# Reading a nanobody interface on an SH3 domain-containing protein

A tryptophan on a strand, following two glycines, is the landmark of this site. Its neighbours include other aromatic side chains and loops bearing prolines, acids and arginines. The target is an SH3 domain-containing protein from Xanthomonadales, and the sequence may represent just one domain.

Target sequence: MKRAVVIAPHRAPDRPPVRVEPGDSVTLGERDSEWPQFVWTSLATGLGGWMPSVLFDREEGEATATQPCDTRELDADEGDTLLLHHELAGWWWAENMQGTSGWIPTRVLRILEDSQSEET

The binder is a nanobody, with recognition loops CDR1, CDR2 and CDR3.

Starting sequence: QVKLQESGGGLVQPGESLTLSCAVSVRYFYQYSLGWYRQAPGKQREMVASINTLGSTKYLDSVKGRFTVSRDNTKNTVKLQMNSLKPEDTAIYYCNARLLSRSSNDDYWGQGTQVTVSS

Backbone model:
């Protein structure tokens, strides 16, 4: 498990995050032009978010989720220390000192290379 | 709501310079990637230059070394310095902003500013 210092602020948009569970029906839209592993995923509610295309039983159109995904983002201020759990395509699922978790862009992090160095 | 307003276009002679500016009315400007696109008559819109949330830039090959994109996070502006202009650069230039987010796929566009380089 890695630690990081936030080097630029991040604010979640004023828009509800979306979550899918296995078996949920979704509509798949376009792939992200910079991160093509992400597809715009829409729920029947009209809410949407970028999710890994591999989570679905199809690559486009009407599809069923085969794994869970949550788009919730983590608010952070410059200087905050975060625990980094796992990375996905330029984002980390991270946890703050209050125990709150969410996605934060790698671009706003300086990852601390600490004592776990068995190798480079 | 996000509003973008371009300025700085005009008619120039080959070899001259112009600076385009775009004022972007948003709450968290530093979270937006910004870009300049252009569309000439009869052609598709193409990316000219972009600058991400950390200041990293990309350029269309035909403008590298002549054009420079920059952003000012205190004034919420993105600028395009266009040097050594050629007739081939004649187009409507559009400012673009895209929020860095897992929950947004929206692009925001200005109305465009005309750049005309005489032949």
């Amino acid at each position: 498990m890695k630690r990081a210092v936030v080097i630029a602020p991040h604010r979640a948009p004023d828009r509800p995050p979306v979550r899918v569970e296995p078996g949920d029906s979704v509509t798949l839209g376009e792939r992200d032009s910079e991160w093509p592993q992400f597809v715009w995923t829409s729920l029947a509610t009209g809410l949407g978010g970028w999710m890994p295309s591999v989570l679905f039983d199809r690559e486009e159109g009407e599809a069923t989720a085969t794994q869970p995904c949550d788009t919730r983002e983590l608010d952070a201020d410059e200087g905050d220390t975060l625990l980094l759990h796992h990375e996905l395509a330029g984002w980390w699922w991270a946890e703050n000192m209050q125990g709150t978790s969410g996605w934060i862009p790698t671009r706003v992090l300086r990852i601390l290379e600490d004592s776990q160095s068995e190798e480079t | 709501q996000v509003k973008l307003q371009e300025s700085g276009g005009g008619l120039v002679q080959p070899g001259e310079s112009l600076t385009l500016s775009c004022a972007v009315s948003v709450r968290y400007f530093y979270q937006y990637s910004l870009g300049w696109y252009r569309q000439a008559p009869g052609k598709q819109r193409e990316m000219v230059a972009s600058i991400n949330t950390l200041g990293s830039t990309k350029y269309l090959d035909s403008v590298k070394g002549r054009f420079t994109v920059s952003r000012d996070n205190t004034k919420n502006t993105v600028k395009l310095q266009m040097n050594s202009l050629k007739p081939e650069d004649t187009a409507i230039y559009y400012c673009n902003a895209r929020l860095l987010s897992r929950s947004s796929n929206d692009d925001y566009w200005g109305q465009g500013t005309q750049v005309t380089v005489s032949s």

All structures and outcomes here are computed, and none is measured. Numbering is sequential along each chain, without any antibody scheme. Substitutions are always in the binder, and each mutant is built on and compared with the running best. Initially that is the starting design, which has no reliably predicted position on the target.

## Methionine in place of Arg102, arginine in place of Asn105

With these CDR3 substitutions, predicted binding is stronger than for the starting design. A defined pose emerges. Met102 packs against target Phe38, Thr71, Glu73, Trp91 and Trp103, while its backbone hydrogen-bonds to the target's Trp50 backbone and Glu73. Arg105 forms a salt bridge with target Glu30 and lies against target Trp40 and Trp50.

Flexible, nonpolar methionine plausibly suits an aromatic pocket, while arginine can both pair with an acid and rest on rings. Both substitutions carry forward.

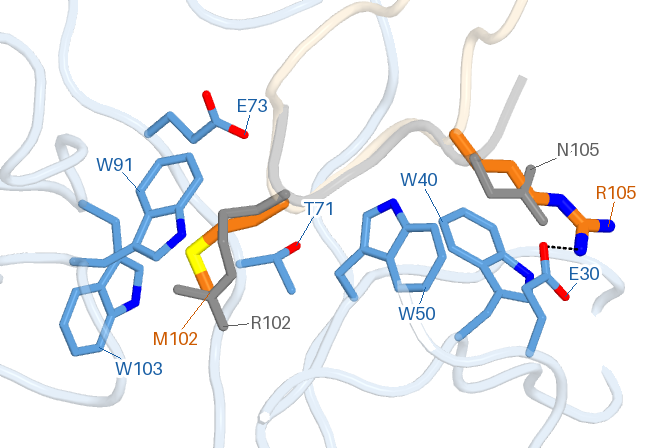
Met102 and Arg105 near target Glu30, Trp50, Trp91 and Trp103, with old side chains gray, new ones orange and target residues blue. Each close-up shows one of several predicted models, with close polar atoms joined by dashes; the discussion ignores those that don't recur across predictions.

## Threonine in place of Tyr28, tyrosine in place of Arg98

This pair is predicted to weaken binding greatly, and no dependable pose remains. In the running best, Tyr28 of CDR1 rests against target Arg11, and Arg98 of CDR3 grazes target Asp32, Ser33 and Glu34. Losing either the ring or the positive charge near those acids could be responsible.

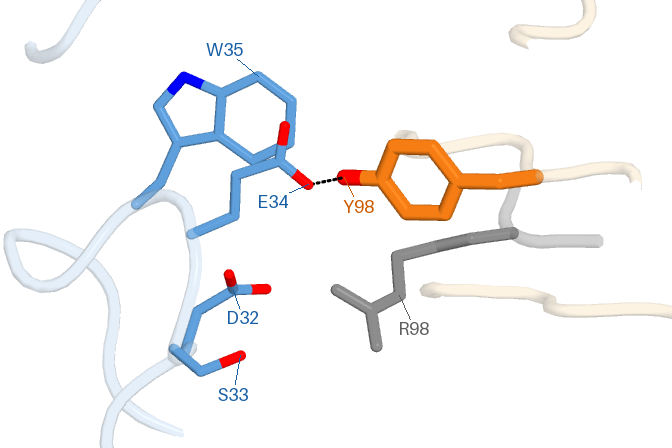
Tyrosine in place of Arg98, near target Asp32, Ser33 and Glu34.

## Tyrosine in place of Arg98, asparagine in place of Ser101

This mutant is predicted to bind far less strongly than the running best. Its placement is uncertain. Ser101 of CDR3 had touched target Pro13 and hydrogen-bonded to target Glu73, an arrangement asparagine may not reproduce. However, Tyr98 is shared with the previous mutant and could explain both results.

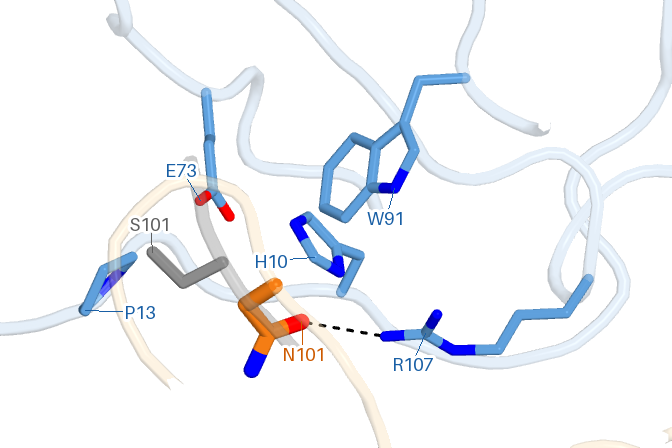
Asparagine in place of Ser101, near target Pro13 and Glu73.

## Glutamine in place of Tyr28, tyrosine in place of Ser101

If these substitutions are introduced, the predicted verdict is severe impairment. The model finds no convincing pose. The ring that lay against target Arg11 is gone, as is the small hydroxyl side chain beside target Glu73, and we cannot separate the two effects.

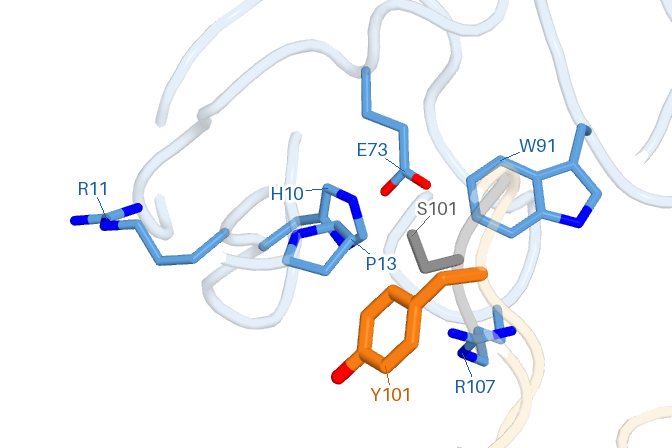
Tyrosine in place of Ser101, near target Pro13, Glu73 and Trp91.

## Tyrosine in place of Thr53, glutamate in place of Thr57, threonine in place of Ser103

Put simply, this trio is expected to make the binder stick less tightly. In CDR2, Tyr53 trades a hydrogen bond to target Arg107 for packing on that residue and target Val108, while position 57 still makes no lasting contact. In CDR3, Thr103 loses serine's backbone hydrogen bond to target Arg15.

Binder Arg98 and Arg105 gain salt bridges to target Glu34 and Asp32, respectively, but apparently these do not compensate.

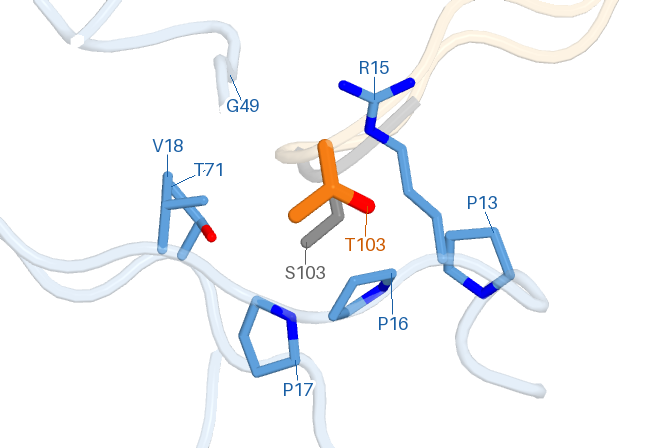
Threonine in place of Ser103, near target Arg15, Pro16 and Thr71.

## Methionine in place of Gln31, threonine in place of Ser33, phenylalanine in place of Leu100

These substitutions appear detrimental to predicted binding, and leave the pose unresolved. Gln31 of CDR1 had packed against target His10 and Arg11 and hydrogen-bonded to the latter's backbone, a bond methionine's side chain cannot donate. Leu100 of CDR3 had touched target Trp35 and Arg107, whereas binder Ser33 had no regular partner. The lost hydrogen bond is one possible cause.

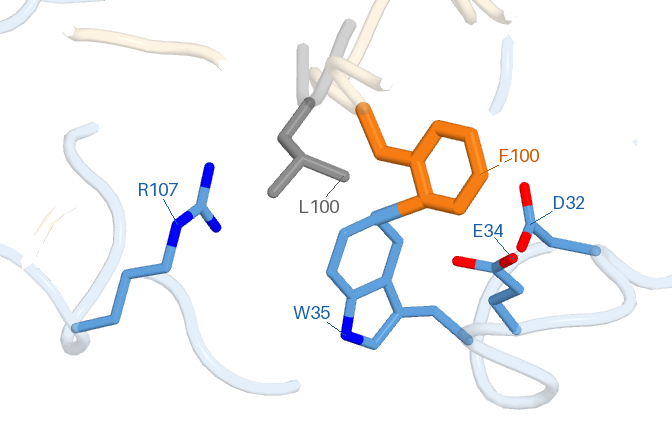
Phenylalanine in place of Leu100, near target Trp35 and Arg107.

## Valine in place of Tyr30, alanine in place of Met102

With this pair, modelled binding is much weaker than for the running best. No clear pose survives. Alanine is probably too short to fill methionine's aromatic pocket, although removing the CDR1 tyrosine from target Pro9 may also contribute.

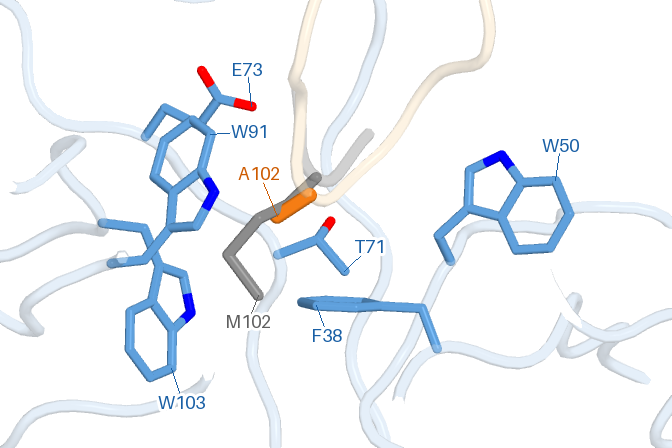
Alanine in place of Met102, near target Phe38, Trp91 and Trp103.

## Glutamine in place of Leu99, isoleucine in place of Ser101

In the computational screen, these CDR3 substitutions weaken binding sharply. The binder cannot be placed with confidence. Leu99 had only brushed target Pro13, so its contacts explain little. Isoleucine lacks serine's hydroxyl for target Glu73, which offers a more direct, though unproven, explanation.

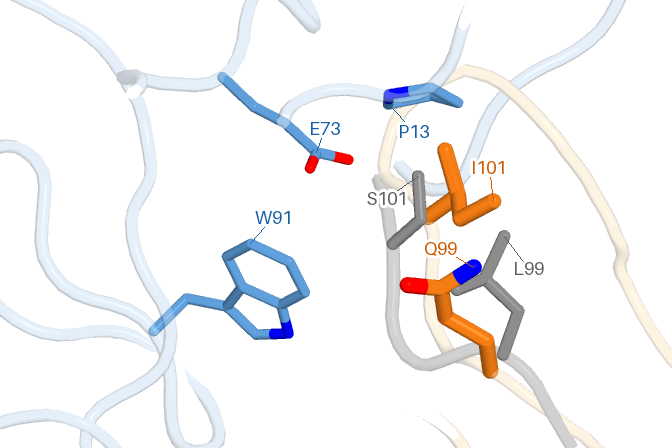
Ile101 and Gln99 near target Pro13, Glu73 and Trp91.

## Arginine in place of Leu100, glutamine in place of Asp107

This mutant is predicted to bind more strongly than the running best. Arg100 keeps leucine's packing on target Trp35, gives up the contact with target Arg107, and forms salt bridges with target Asp32 and Glu34. Binder Ser33 also gains a hydrogen bond to that glutamate.

A long cationic side chain seems well matched to this acidic loop. Binder position 107 has no persistent contact before or after, but removing its charge might help too. Both substitutions join the running best.

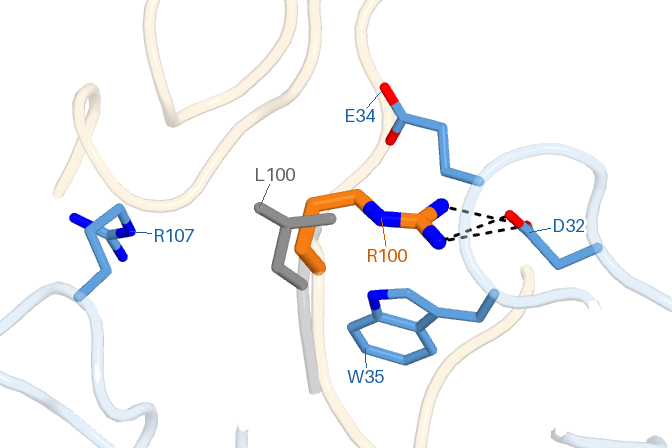
Arginine in place of Leu100, near target Asp32, Glu34 and Trp35.

## Leucine in place of Phe29, glutamate in place of Tyr30, aspartate in place of Ser33

If these CDR1 substitutions are made, the computed verdict is improvement. Position 29 still has no stable contact. Tyr30 had packed on target Pro9 and Arg107 and hydrogen-bonded to the proline's backbone. Binder Glu30 instead makes a backbone hydrogen bond to target Arg107, and binder Tyr28 takes over the proline.

Binder Lys58 gains a salt bridge to target Glu34, while Arg100 loses its own, and binder Ser103 loses its bond to target Arg15. Like charges also meet: Asp33, replacing a hydrogen-bonding serine, sits near target Glu34, and binder Arg27 approaches target Arg11. These mixed changes do not readily explain the gain. All three substitutions carry forward.

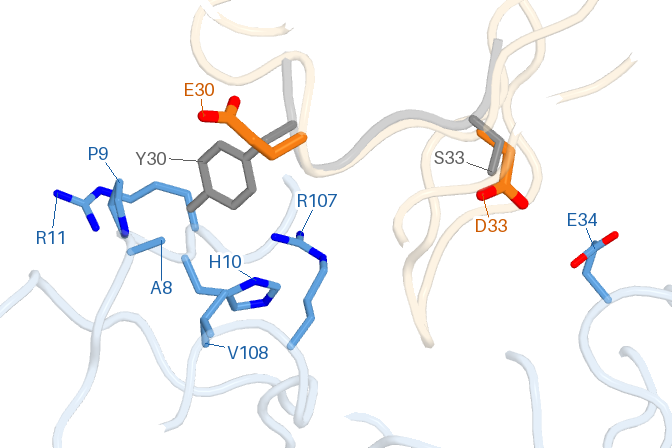
Binder Glu30 and Asp33 near target Pro9, Glu34 and Arg107.

## Phenylalanine in place of Arg100, tyrosine in place of Ser101, aspartate in place of Ser103

In short, this CDR3 trio is expected to loosen the binder's hold. Phe100 retains target Trp35 but loses the salt bridge to target Asp32. Tyr101 packs against target Ala12, Pro13, Arg15 and Glu73, without serine's hydrogen bond. Asp103 keeps a hydrogen bond to target Thr71 and adds packing on target Val18 and a backbone bond with target Trp50.

Tyrosine can therefore be accommodated at 101, but the extra packing seemingly fails to repay the lost polar interactions.

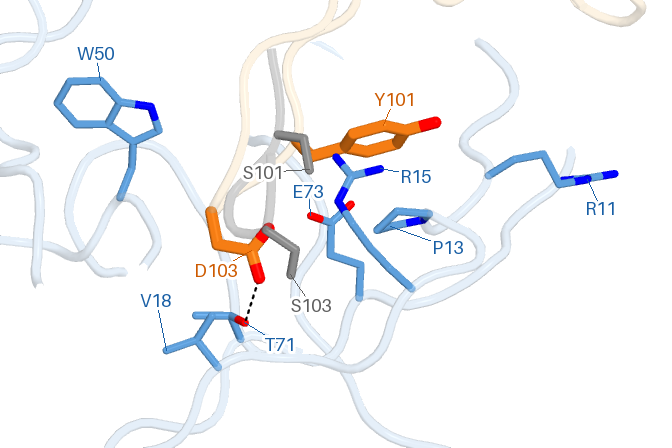
Asp103 and Tyr101 near target Pro13, Arg15, Thr71 and Glu73.

## Isoleucine in place of Arg100, lysine in place of Met102

This pair appears highly detrimental to modelled binding. Ile100 loses target Asp32 and Trp35 and merely skims target Trp91. Lys102 preserves methionine's backbone bonds and most of its packing, but loses target Phe38. Binder Asn52 also loses its hydrogen bond to target Glu34. Placing a charge among aromatic rings may compound the cost of the missing salt bridge.

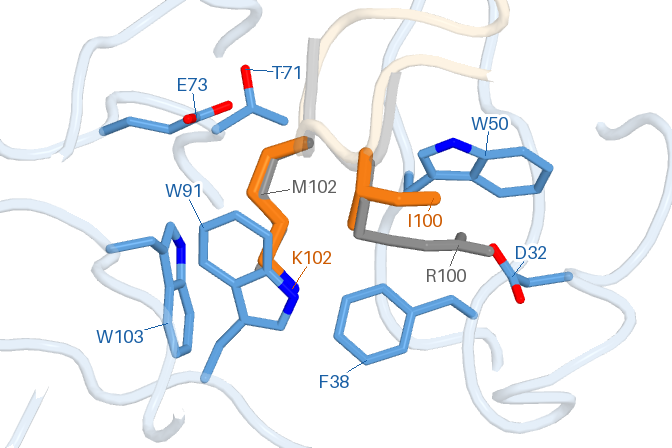
Lys102 and Ile100 near target Asp32, Phe38, Trp91 and Trp103.

## Glutamine in place of Leu54, aspartate in place of Met102

With these substitutions, predicted binding is far weaker than for the running best. The pose becomes indeterminate. Leu54 of CDR2 had leaned on target Arg107, but the likelier cause is aspartate, a short, charged side chain facing an aromatic pocket beside target Glu73.

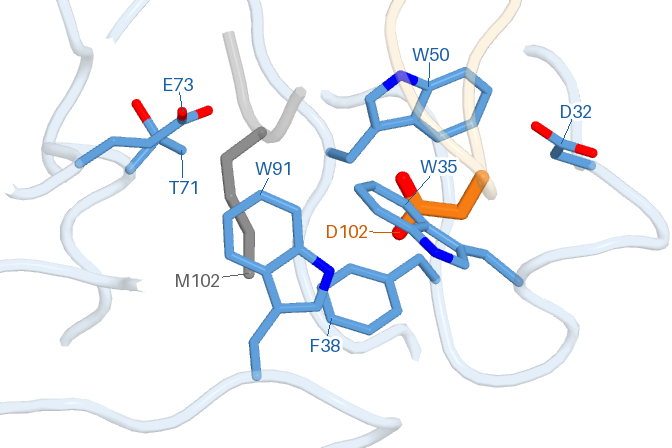
Aspartate in place of Met102, laid onto the earlier design's pose near target Phe38, Glu73 and Trp91.

## Arginine in place of Tyr28, tyrosine in place of Asp33, proline in place of Arg98

This combination is predicted to weaken binding drastically, with no trustworthy pose. Tyr28 had covered target Pro9 and Arg11, where arginine risks repulsion. Proline removes Arg98's salt bridge to target Asp32 and may distort CDR3. Any relief from removing the binder's acid beside target Glu34 is apparently outweighed.

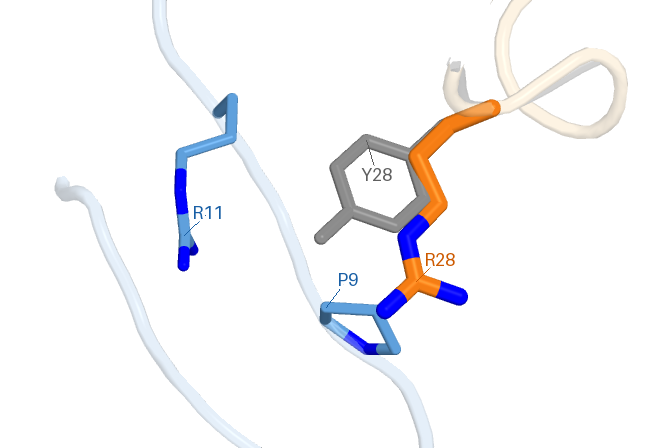
Arginine in place of Tyr28, laid onto the earlier design's pose near target Pro9 and Arg11.

## Tryptophan in place of Gln31, asparagine in place of Asp106

This mutant is computed to bind much less strongly than the running best. Trp31 packs against target His10, Arg11 and Arg107 but lacks glutamine's hydrogen bond to the Arg11 backbone, and binder Tyr28 loses that arginine too. In CDR3, neutral Asn106 forfeits the salt bridge to target Arg15. Again, added bulk seems a poor exchange for specific polar contacts.

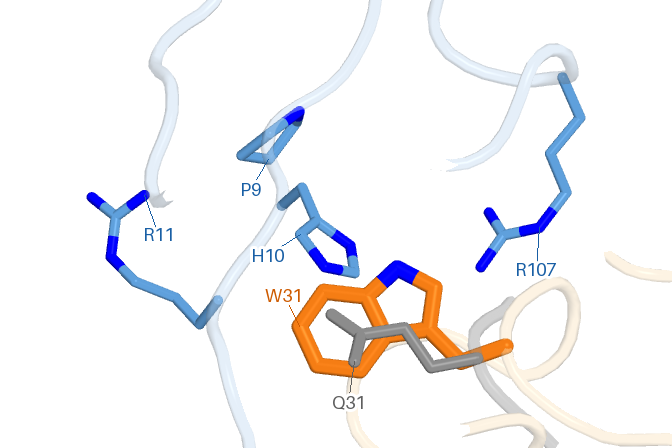
Tryptophan in place of Gln31, near target His10, Arg11 and Arg107.

## Methionine in place of Gln31, leucine in place of Arg105

If this pair is introduced, the forecast is severe impairment. No well-defined pose is found. Methionine cannot supply glutamine's bond to the target's Arg11 backbone. Leucine might still touch target Trp40 and Trp50, but cannot pair with target Glu30. Either loss could matter.

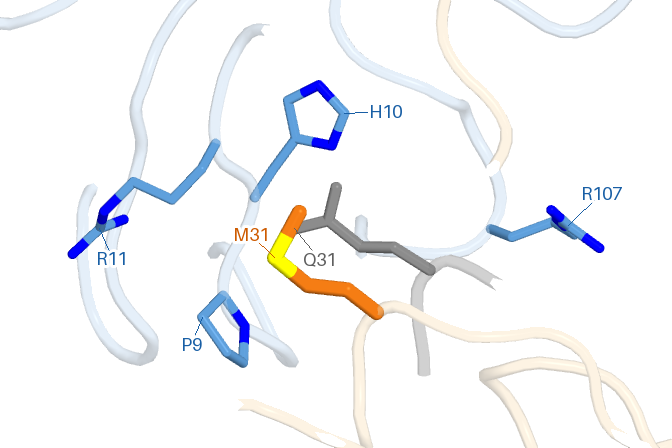
Methionine in place of Gln31, near target His10 and Arg11.

## Phenylalanine in place of Asn52, serine in place of Thr53, alanine in place of Ser103

Put simply, these substitutions are predicted to make the binder stick less tightly. In CDR2, Phe52 touches target Glu34 without asparagine's hydrogen bond, and position 53 still only grazes target Arg107. Ala103 loses the hydrogen bond to target Thr71. Either missing bond might account for the decline.

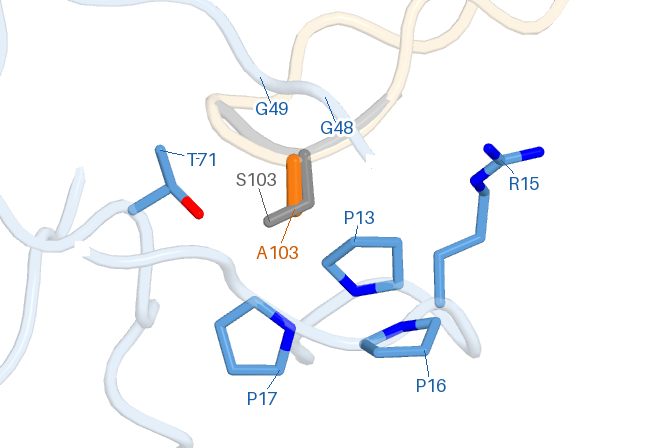
Alanine in place of Ser103, near target Arg15, Pro16 and Thr71.

## Asparagine in place of Thr53, glycine in place of Asp106

This pair appears harmful to predicted binding. Position 53 keeps its glancing contact with target Arg107. Glycine abolishes the salt bridge to target Arg15, and binder Met102 stops packing on target Glu73. Both replacements of Asp106 accompany a decline, suggesting that its charge is useful.

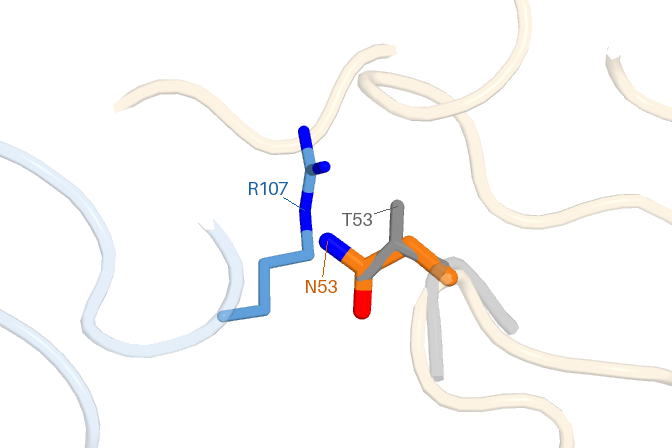
Asparagine in place of Thr53, near target Arg107.

## Lysine in place of Leu54, alanine in place of Ser103

With these substitutions, predicted binding is about the same as for the running best, which is retained. Lys54 loses leucine's contact with target Arg107, and Ala103 again lacks the bond to target Thr71. Both contacts therefore seem dispensable, which points toward CDR2 as the source of the earlier Ala103 mutant's decline.

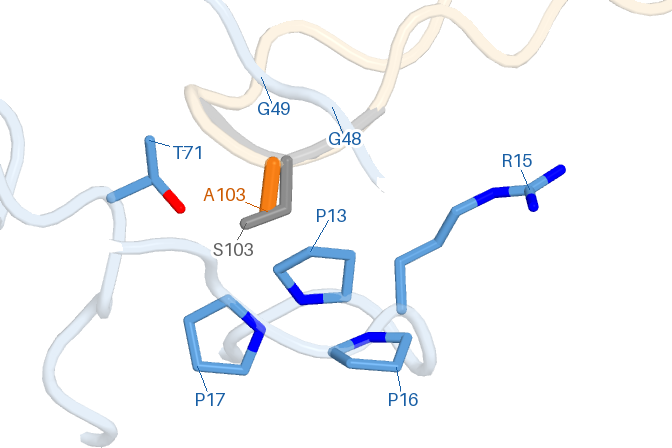
Alanine in place of Ser103, beside target Pro13, Arg15 and Thr71.

## What the target asks of a binder

The best design overall carries Leu29, Glu30, Asp33, Arg100, Met102, Arg105 and Gln107. It is predicted to bind far better than the starting design, with moderate confidence in its interface.

Final sequence: QVKLQESGGGLVQPGESLTLSCAVSVRYLEQYDLGWYRQAPGKQREMVASINTLGSTKYLDSVKGRFTVSRDNTKNTVKLQMNSLKPEDTAIYYCNARLRSMSSRDQYWGQGTQVTVSS

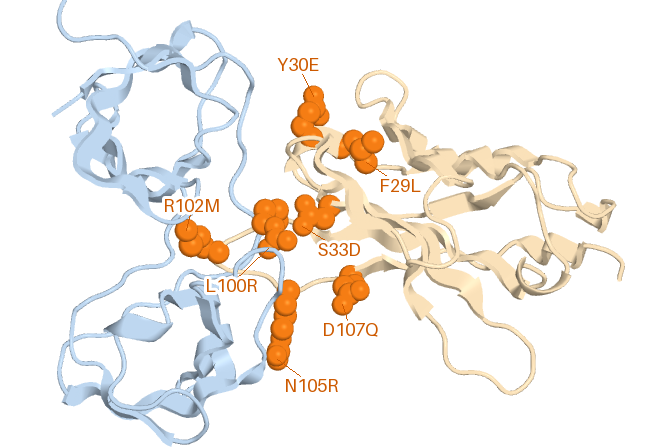
The final complex, with the target pale blue, the binder pale orange and side chains differing from the start as orange spheres.

Because substitutions came in groups, individual preferences are inferences. The predictions favor a CDR3 centred on a long, nonpolar side chain, Met102, lying against target Phe38, Trp91 and Trp103, with backbone bonds to target Trp50. Around it they favor complementary charges: binder Arg98 and Arg100 for target Asp32, binder Arg105 for target Glu30, and binder Asp106 for target Arg15.

They also favor a small hydroxyl side chain at binder position 101 for target Glu73, a ring at 28 against target Pro9 and Arg11, and amides at 31 and 52 for the target's Arg11 backbone and Glu34, respectively. Binder positions 54 and 103 look more forgiving.

The changes to avoid, on these predictions, are shortening or charging the side chain at 102, removing the surrounding salt bridges, and trading hydrogen bonds for bulk.